# Tuning a minibinder against the antitoxin HigA-1

The surface covered here, on the antitoxin HigA-1 from Corynebacterium, consists of an extended stretch near the start of the chain and an adjoining patch of helices. An 82-residue minibinder pairs one strand with that stretch and lays its sheet against the helices. All structures are predictions, and every binding outcome is computed from them rather than measured.

Target sequence: MSNSLTTTDTNNHADTEITPAPHPGEILALEFLEPMNLTQYRLAQDIGVAESQISKLIHGKISLTAPLAVRLAAYFGNSAEFWSGIQQSYDLFHARLTIDVSNIPTRKIA

Starting binder: GMSFEEKVEEVVKEVIEELKKEKPAVYYMFFPPVVSKFSILILSSDKGKALLIKINAEKLKEKEDNLREVLKEILEIAFKML

Computed backbone of the complex, before any changes:
Amino acid sequence: MSNSLTTTDTNNHADTEITPAPHPGEILALEFLEPMNLTQYRLAQDIGVAESQISKLIHGKISLTAPLAVRLAAYFGNSAEFWSGIQQSYDLFHARLTIDVSNIPTRKIA
Amino acid sequence: GMSFEEKVEEVVKEVIEELKKEKPAVYYMFFPPVVSKFSILILSSDKGKALLIKINAEKLKEKEDNLREVLKEILEIAFKML
Repeated sequence: MSNSLTTTDTNNHADTEITPAPHPGEILALEFLEPMNLTQYRLAQDIGVAESQISKLIHGKISLTAPLAVRLAAYFGNSAEFWSGIQQSYDLFHARLTIDVSNIPTRKIA
Repeated sequence: GMSFEEKVEEVVKEVIEELKKEKPAVYYMFFPPVVSKFSILILSSDKGKALLIKINAEKLKEKEDNLREVLKEILEIAFKML
């Protein structure tokens, strides 16, 4: 990801990196499942989805849909907006990298 | 006693709540450190933008005497990037 952002040149930010959030499947795997020692099988079973759906999500093969966001939010005690927002951010980040808008006029409503 | 990780989480929560007064559609999640880095995800639901903030825990520990000020500077940068 050539467009990753890092810390600014400002003083002593503890070697902080600030980057666009990755695919929500990576967030699920690395920030939720791994630290909680929770398997994909157990997650899938507990939220009532196929394990293959969780596996595909974690590997970035499918998008995190609104129904899945609702299930994950209920399970982890956070909001569906958290999950859907990560997916939206990912999609918009990549769309902006690939869609050339230089010839699209801006039309303002009077 | 409150561990260093617990102090960091408390300060992050306080600073984010302060910054959200100007950007109330921001959500966040603080993750306990894995392999010596704290992770914070912040998200602007109205702008469709999410950022992952990874902070070196050892370097942050070296700044414990100014913990709130250091974390506030980091989080202000991240909020401006949203």

Each mutant is compared with the template, the best design so far. Replacements are always in the binder.

## Tyrosine 27 to lysine, leucine 52 to tyrosine

Binder Tyr27 rests on target Glu81, and Leu52 forms a backbone hydrogen bond with target Thr19. Changing both is expected to hurt. Tyr52 adds packing on the target's Pro22 and Ile27, but Lys27 finds no lasting partner, the pose shifts, and binder Met29 loses its contacts. Either replacement could be responsible.

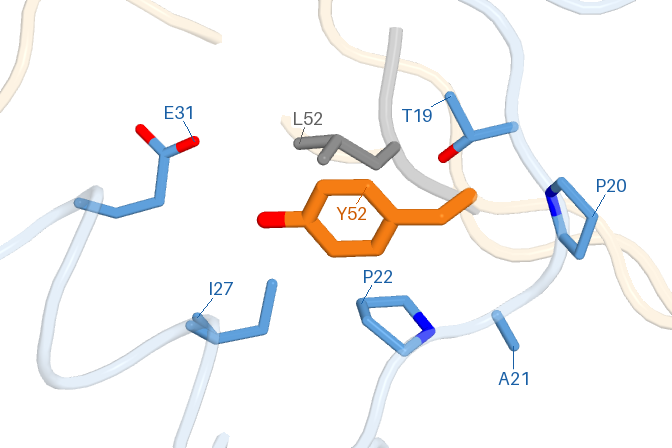
Leucine 52 to tyrosine near target Thr19, Pro22, Ile27 and Glu31, with the old side chain gray, the new one orange and target residues blue. Each close-up shows one of several predicted models, with close polar atoms joined by dashes; only those that persist from model to model count as bonds in the text.

## Serine 39 to asparagine, serine 45 to glutamate

These serines only graze the target, at Glu31 and Gln88 respectively. The mutant is expected to hurt binding badly. Neither new side chain makes a steady contact, and packing on target Pro35, Ile27 and Thr16 is lost, though the contacts do not show why.

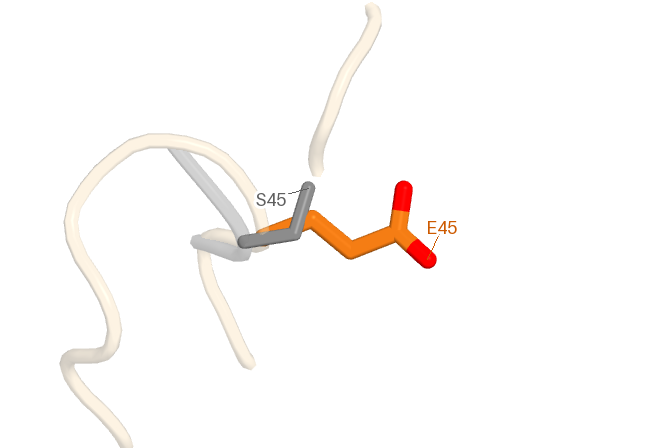
Serine 45 to glutamate, with the old binder laid onto the new pose and no target residue close enough to draw.

## Phenylalanine 31 to leucine, serine 39 to proline

Binder Phe31 lies against target Glu31 and Phe32, with Ser39 skimming that same glutamate. Together, the replacements are expected to hurt greatly. Leu31 keeps both partners, but binder Leu41 loses its hydrophobic contacts. Proline lacks a backbone NH and may distort the strand they share.

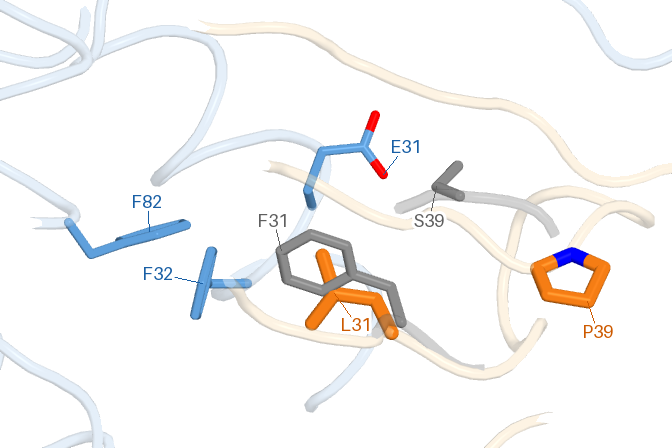
Phenylalanine 31 to leucine and serine 39 to proline, with target Glu31, Phe32 and Phe82.

## Leucine 41 to valine, alanine 50 to serine

Leu41 sits on the target's Ile27, Phe82 and Ile86, while the backbone of Ala50 hydrogen-bonds to target Ala21 and Ser89. This pair is expected to hurt. Ser50 still bonds to both partners, but the shorter Val41 misses Ile27, perhaps leaving the hydrophobic patch underfilled.

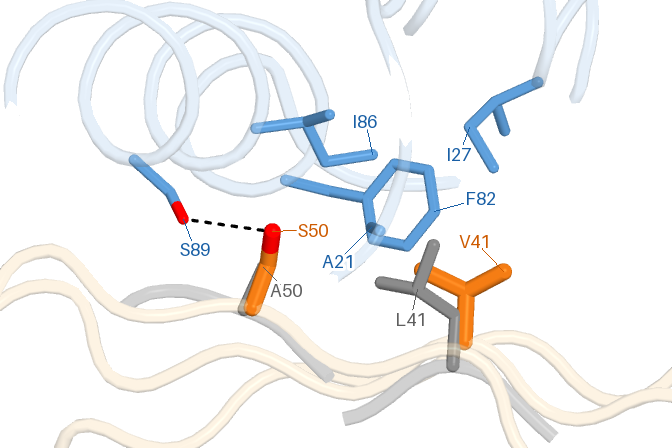
Leucine 41 to valine and alanine 50 to serine, with target Ala21, Ile27, Phe82, Ile86 and Ser89.

## Glutamate 73 to histidine

Glu73, on the binder's third helix, hydrogen-bonds to target His13. Histidine is expected to make little difference. It keeps a hydrogen bond and packs on target Asn12 and His13, suggesting that the negative charge is dispensable. The template stays.

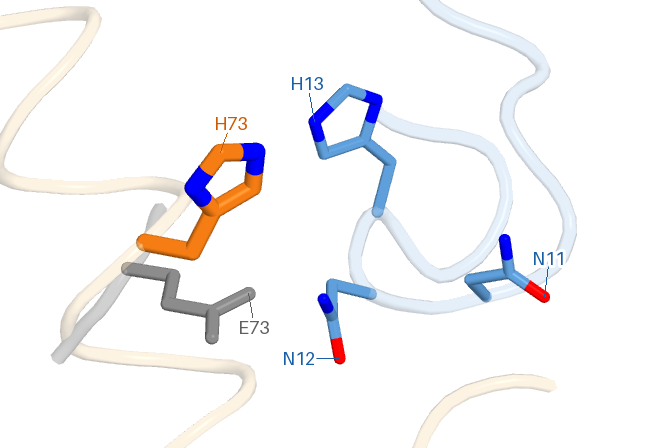
Glutamate 73 to histidine beside target Asn11, Asn12 and His13.

## Isoleucine 74 to tyrosine, isoleucine 77 to tyrosine

Ile74 touches target His13 and Thr16, and Ile77 touches target Ile18. The two tyrosines are expected to hurt. Tyr77 retains Ile18, but Tyr74 loses His13, and the backbone bond from binder Asn56 slips from target Ala14 to Asp15. The rings may be displacing this target loop.

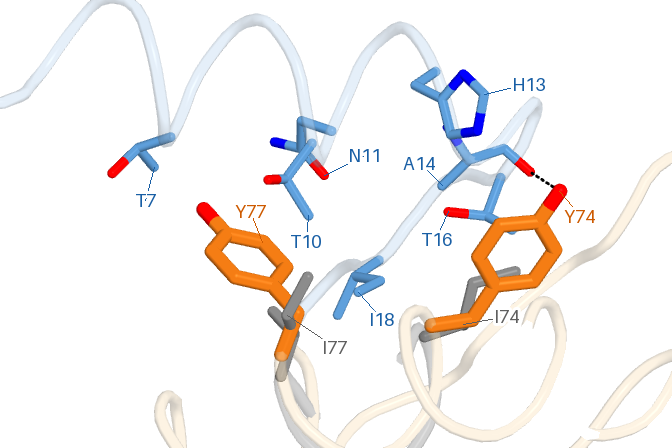
Isoleucines 74 and 77 to tyrosine, near target His13, Ala14, Thr16 and Ile18.

## Phenylalanine 31 to leucine, lysine 54 to phenylalanine

Phe31 covers target Glu31 and Phe32, while Lys54 makes a salt bridge with that glutamate and a backbone bond with target Glu17. The combination is expected to hurt severely. Leu31 keeps its partners and adds target Phe82, whereas Phe54 merely leans on Glu31. Losing a positive charge between two acidic residues is one plausible cost.

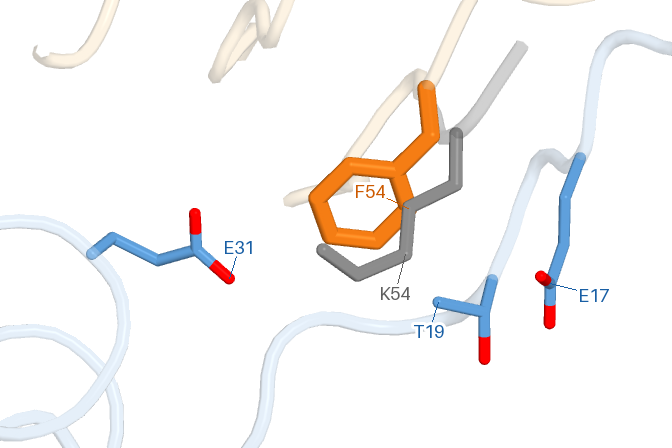
Lysine 54 to phenylalanine, with target Glu17, Thr19 and Glu31.

## Glutamate 73 to aspartate, alanine 78 to arginine

Glu73 bonds to target His13, and little Ala78 sits against target Ile18. These replacements are expected to hurt a great deal. The mutant cannot be placed on the target with confidence, so its contacts are unknown. A long, charged arginine may fit poorly against Ile18.

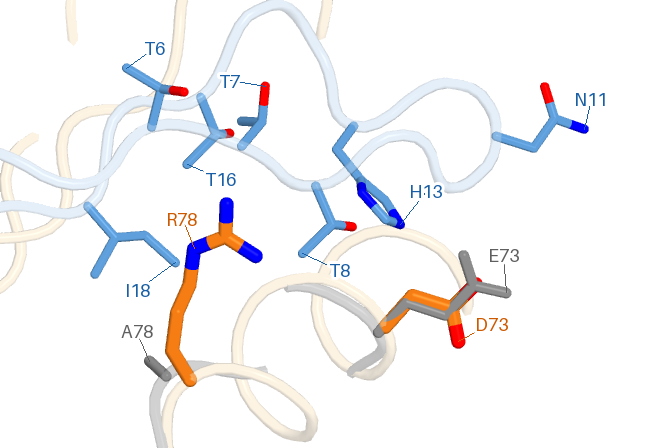
Glutamate 73 to aspartate and alanine 78 to arginine, laid onto the template's pose near target His13, Thr16 and Ile18.

## Alanine 50 to valine, lysine 54 to tyrosine

Ala50 meets target Ala21 and Ser89 through its backbone, and Lys54 pairs with target Glu31. Here the replacements are expected to hurt markedly. Val50 adds packing on target Pro22, Ile86 and Ser89, and Tyr54 trades the salt bridge for a hydrogen bond. Binder Ile55, Ile77 and Met81 lose contacts along the extended stretch, so both crowding and lost charge are possible causes.

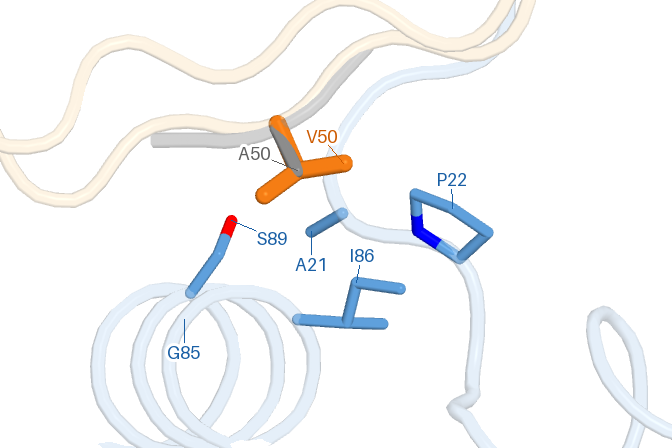
Alanine 50 to valine among target Ala21, Pro22, Ile86 and Ser89.

## Lysine 20 to glutamine, valine 34 to histidine

Lys20, on the binder's first helix, has no regular target partner, and Val34, in a loop, rests on target Pro35. This mutant is expected to help and becomes the template. Gln20 makes no steady contact, and His34 only brushes Pro35. Binder Ser39 gains a hydrogen bond to target Glu31, while Lys54 loses its salt bridge. The contacts do not explain the gain, and neither replacement can be credited alone.

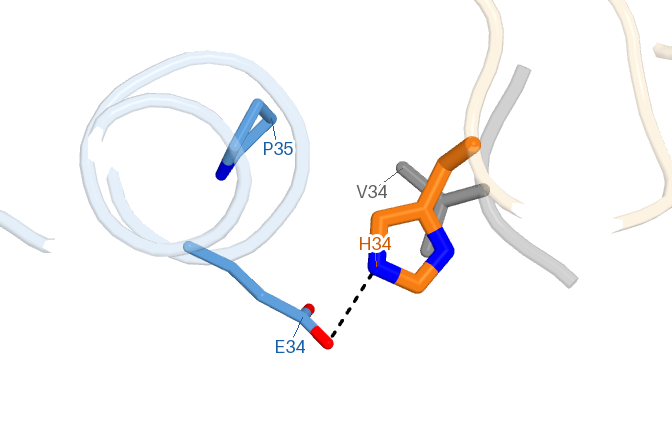
Valine 34 to histidine beside target Glu34 and Pro35.

## Isoleucine 74 to serine

Ile74 lies against target His13 and Thr16. Serine is expected to leave binding about the same, and it is not kept. It gives up His13 but both touches and hydrogen-bonds to Thr16, which may offset the lost packing.

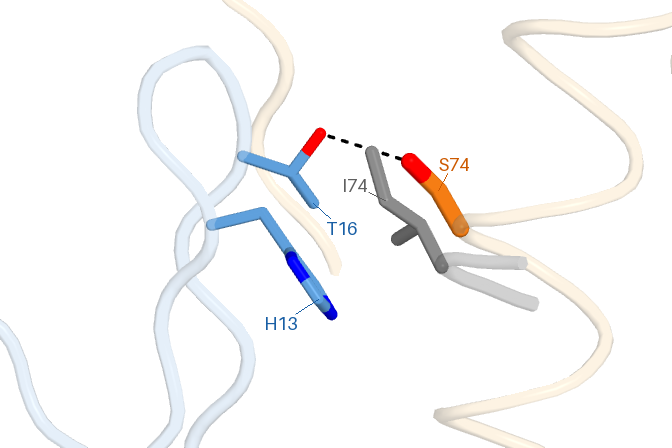
Isoleucine 74 to serine, with target His13 and Thr16.

## Valine 35 to lysine

Val35, in the binder loop beside His34, makes no consistent target contact. Lysine is expected to help, and it joins the template. It forms a salt bridge with target Glu34, while binder His34 settles on Pro35 and Lys54 regains its bridge to Glu31. The long, positive side chain probably anchors the loop to this acidic edge.

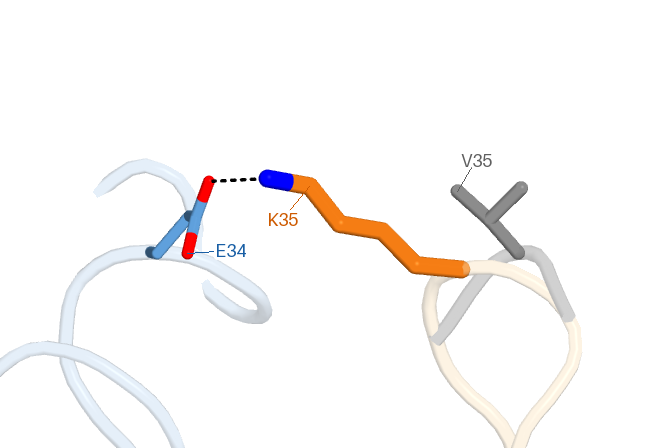
Valine 35 to lysine, with target Glu34.

## Leucine 52 to glutamate, isoleucine 74 to phenylalanine

Leu52 pairs its backbone with target Thr19, and Ile74 contacts target His13 and Thr16. Replacing both is expected to hurt sharply. Phe74 adds target Asn12, but binder Asn56 loses its backbone bond to Ala14. Glu52 also brings a negative charge close to target Glu31, where repulsion is likely.

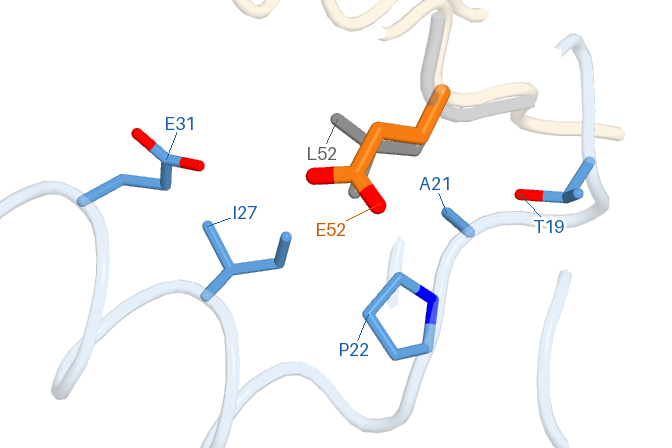
Leucine 52 to glutamate near target Thr19, Pro22, Ile27 and Glu31.

## Alanine 50 to leucine

Ala50 makes its backbone bonds to target Ala21 and Ser89. Leucine alone is expected to hurt heavily. The bonds survive and the side chain reaches target Pro22 and Ile86, but binder Leu41 loses Ile86, and Ile77 and Ala78 lose target Ile18. The extra bulk seems to wedge the surfaces apart, consistent with the serine and valine mutants also faring worse.

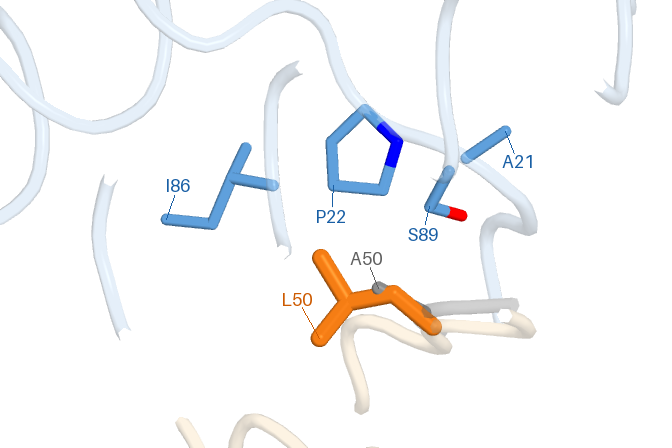
Alanine 50 to leucine among target Ala21, Pro22, Ile86 and Ser89.

## Phenylalanine 31 to valine, lysine 49 to glutamate

Phe31 rests on target Glu31 and Phe32, while Lys49 just skims target Ser89. The pair is expected to hurt substantially. Glu49 remains at the fringe, and Val31 no longer reaches Phe32. Lost aromatic packing is a likely factor, though the charge reversal may also matter.

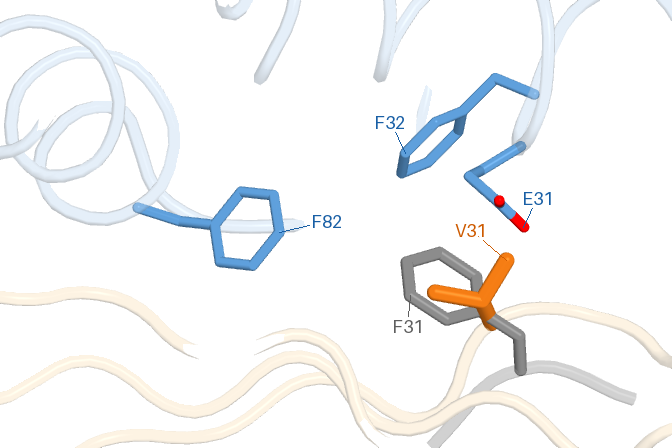
Phenylalanine 31 to valine, with target Glu31, Phe32 and Phe82.

## Methionine 29 to arginine, serine 45 to lysine

Met29 nestles against target Phe32 and Phe82, and Ser45 lightly touches target Gln88. These replacements are expected to hurt considerably. Arg29 retains only Phe82, Lys45 grazes target Glu81, and binder Ile77 and Ala78 lose target Ile18. A charged group probably suits the aromatic patch less well than methionine does.

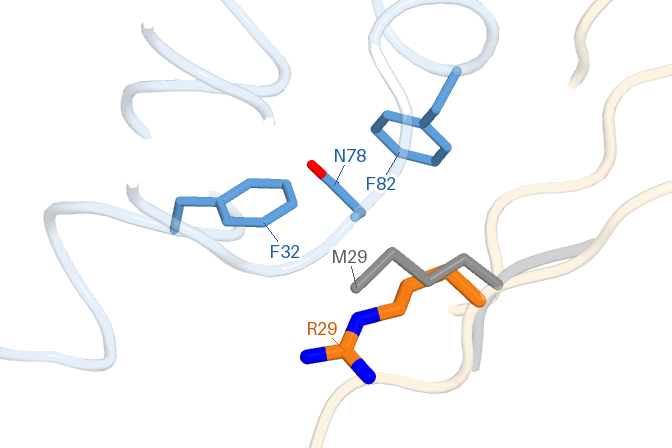
Methionine 29 to arginine, with target Phe32, Asn78 and Phe82.

## Leucine 41 to isoleucine, leucine 52 to tyrosine

Leu41 contacts target Ile27, Phe82 and Ile86, and Leu52 offers its backbone bond to target Thr19. The mutant is expected to help and becomes the template. Ile41 keeps Ile27 and Phe82, while Tyr52 packs on target Pro22, Ile27 and Glu31 and hydrogen-bonds to that glutamate. Binder Lys54 moves its salt bridge to target Glu17.

Tyrosine seems well suited to a site that is part hydrophobic and part polar. However, it also appeared in the weaker mutant with Lys27, so its value may depend on the accompanying replacements.

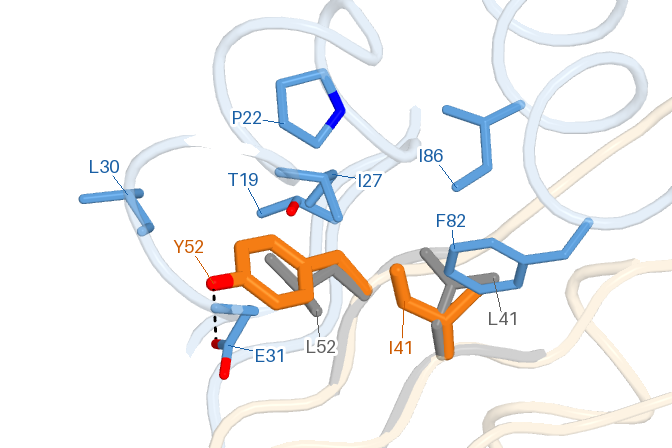
Leucine 41 to isoleucine and leucine 52 to tyrosine, with target Pro22, Ile27, Glu31, Phe82 and Ile86.

## Glutamate 73 to aspartate

In this template, Glu73 only brushes target Asn12 and His13. Aspartate is expected to have little effect and is not adopted. It stays in faint contact with His13. This tolerance points to Arg78 as the likelier problem in the earlier pair, although the template has since changed.

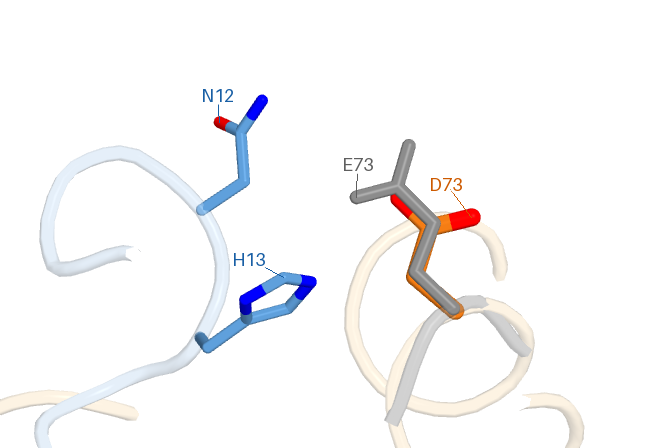
Glutamate 73 to aspartate beside target Asn12 and His13.

## The final design

The best design carries lysine 20 to glutamine, valine 34 to histidine, valine 35 to lysine, leucine 41 to isoleucine and leucine 52 to tyrosine. It is predicted to bind far better than the starting binder, with a confidently modelled interface.

Final binder: GMSFEEKVEEVVKEVIEELQKEKPAVYYMFFPPHKSKFSIIILSSDKGKALYIKINAEKLKEKEDNLREVLKEILEIAFKML

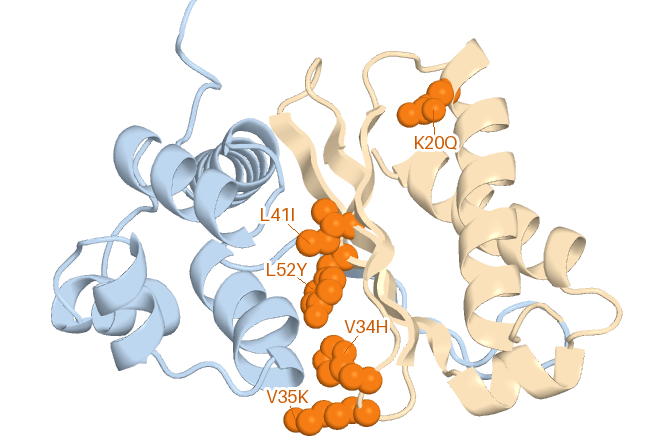
The final complex, with the target pale blue, the binder pale orange and side chains that differ from the start as orange spheres.

## What the target wants from a binder

The predictions favor a strand that pairs through binder positions 50, 52, 54 and 56 with target Ala21, Thr19, Glu17 and Ala14. Alanine suits position 50, where leucine adds contacts yet is expected to weaken binding.

They also favor hydrophobic cover: binder Met29, Phe31 and Ile41 over target Ile27, Phe32 and Phe82, and binder Leu51, Ile53, Ile77 and Ala78 around target Ile18. The acidic residues Glu17, Glu31 and Glu34 on the target suit positive charges and hydrogen-bond donors, supplied by binder Lys35, Ser39, Tyr52 and Lys54. His34, gained together with Gln20, bonds to the backbone of target Leu30. Position 73 tolerates histidine or aspartate, and 74 tolerates serine.

The clearest thing to avoid is bulk at position 50. Paired replacements also warn, less conclusively, against a smaller side chain at 31, arginine at 29 or 78, proline at 39, an acid at 52, and aromatic rings at 54 or 74.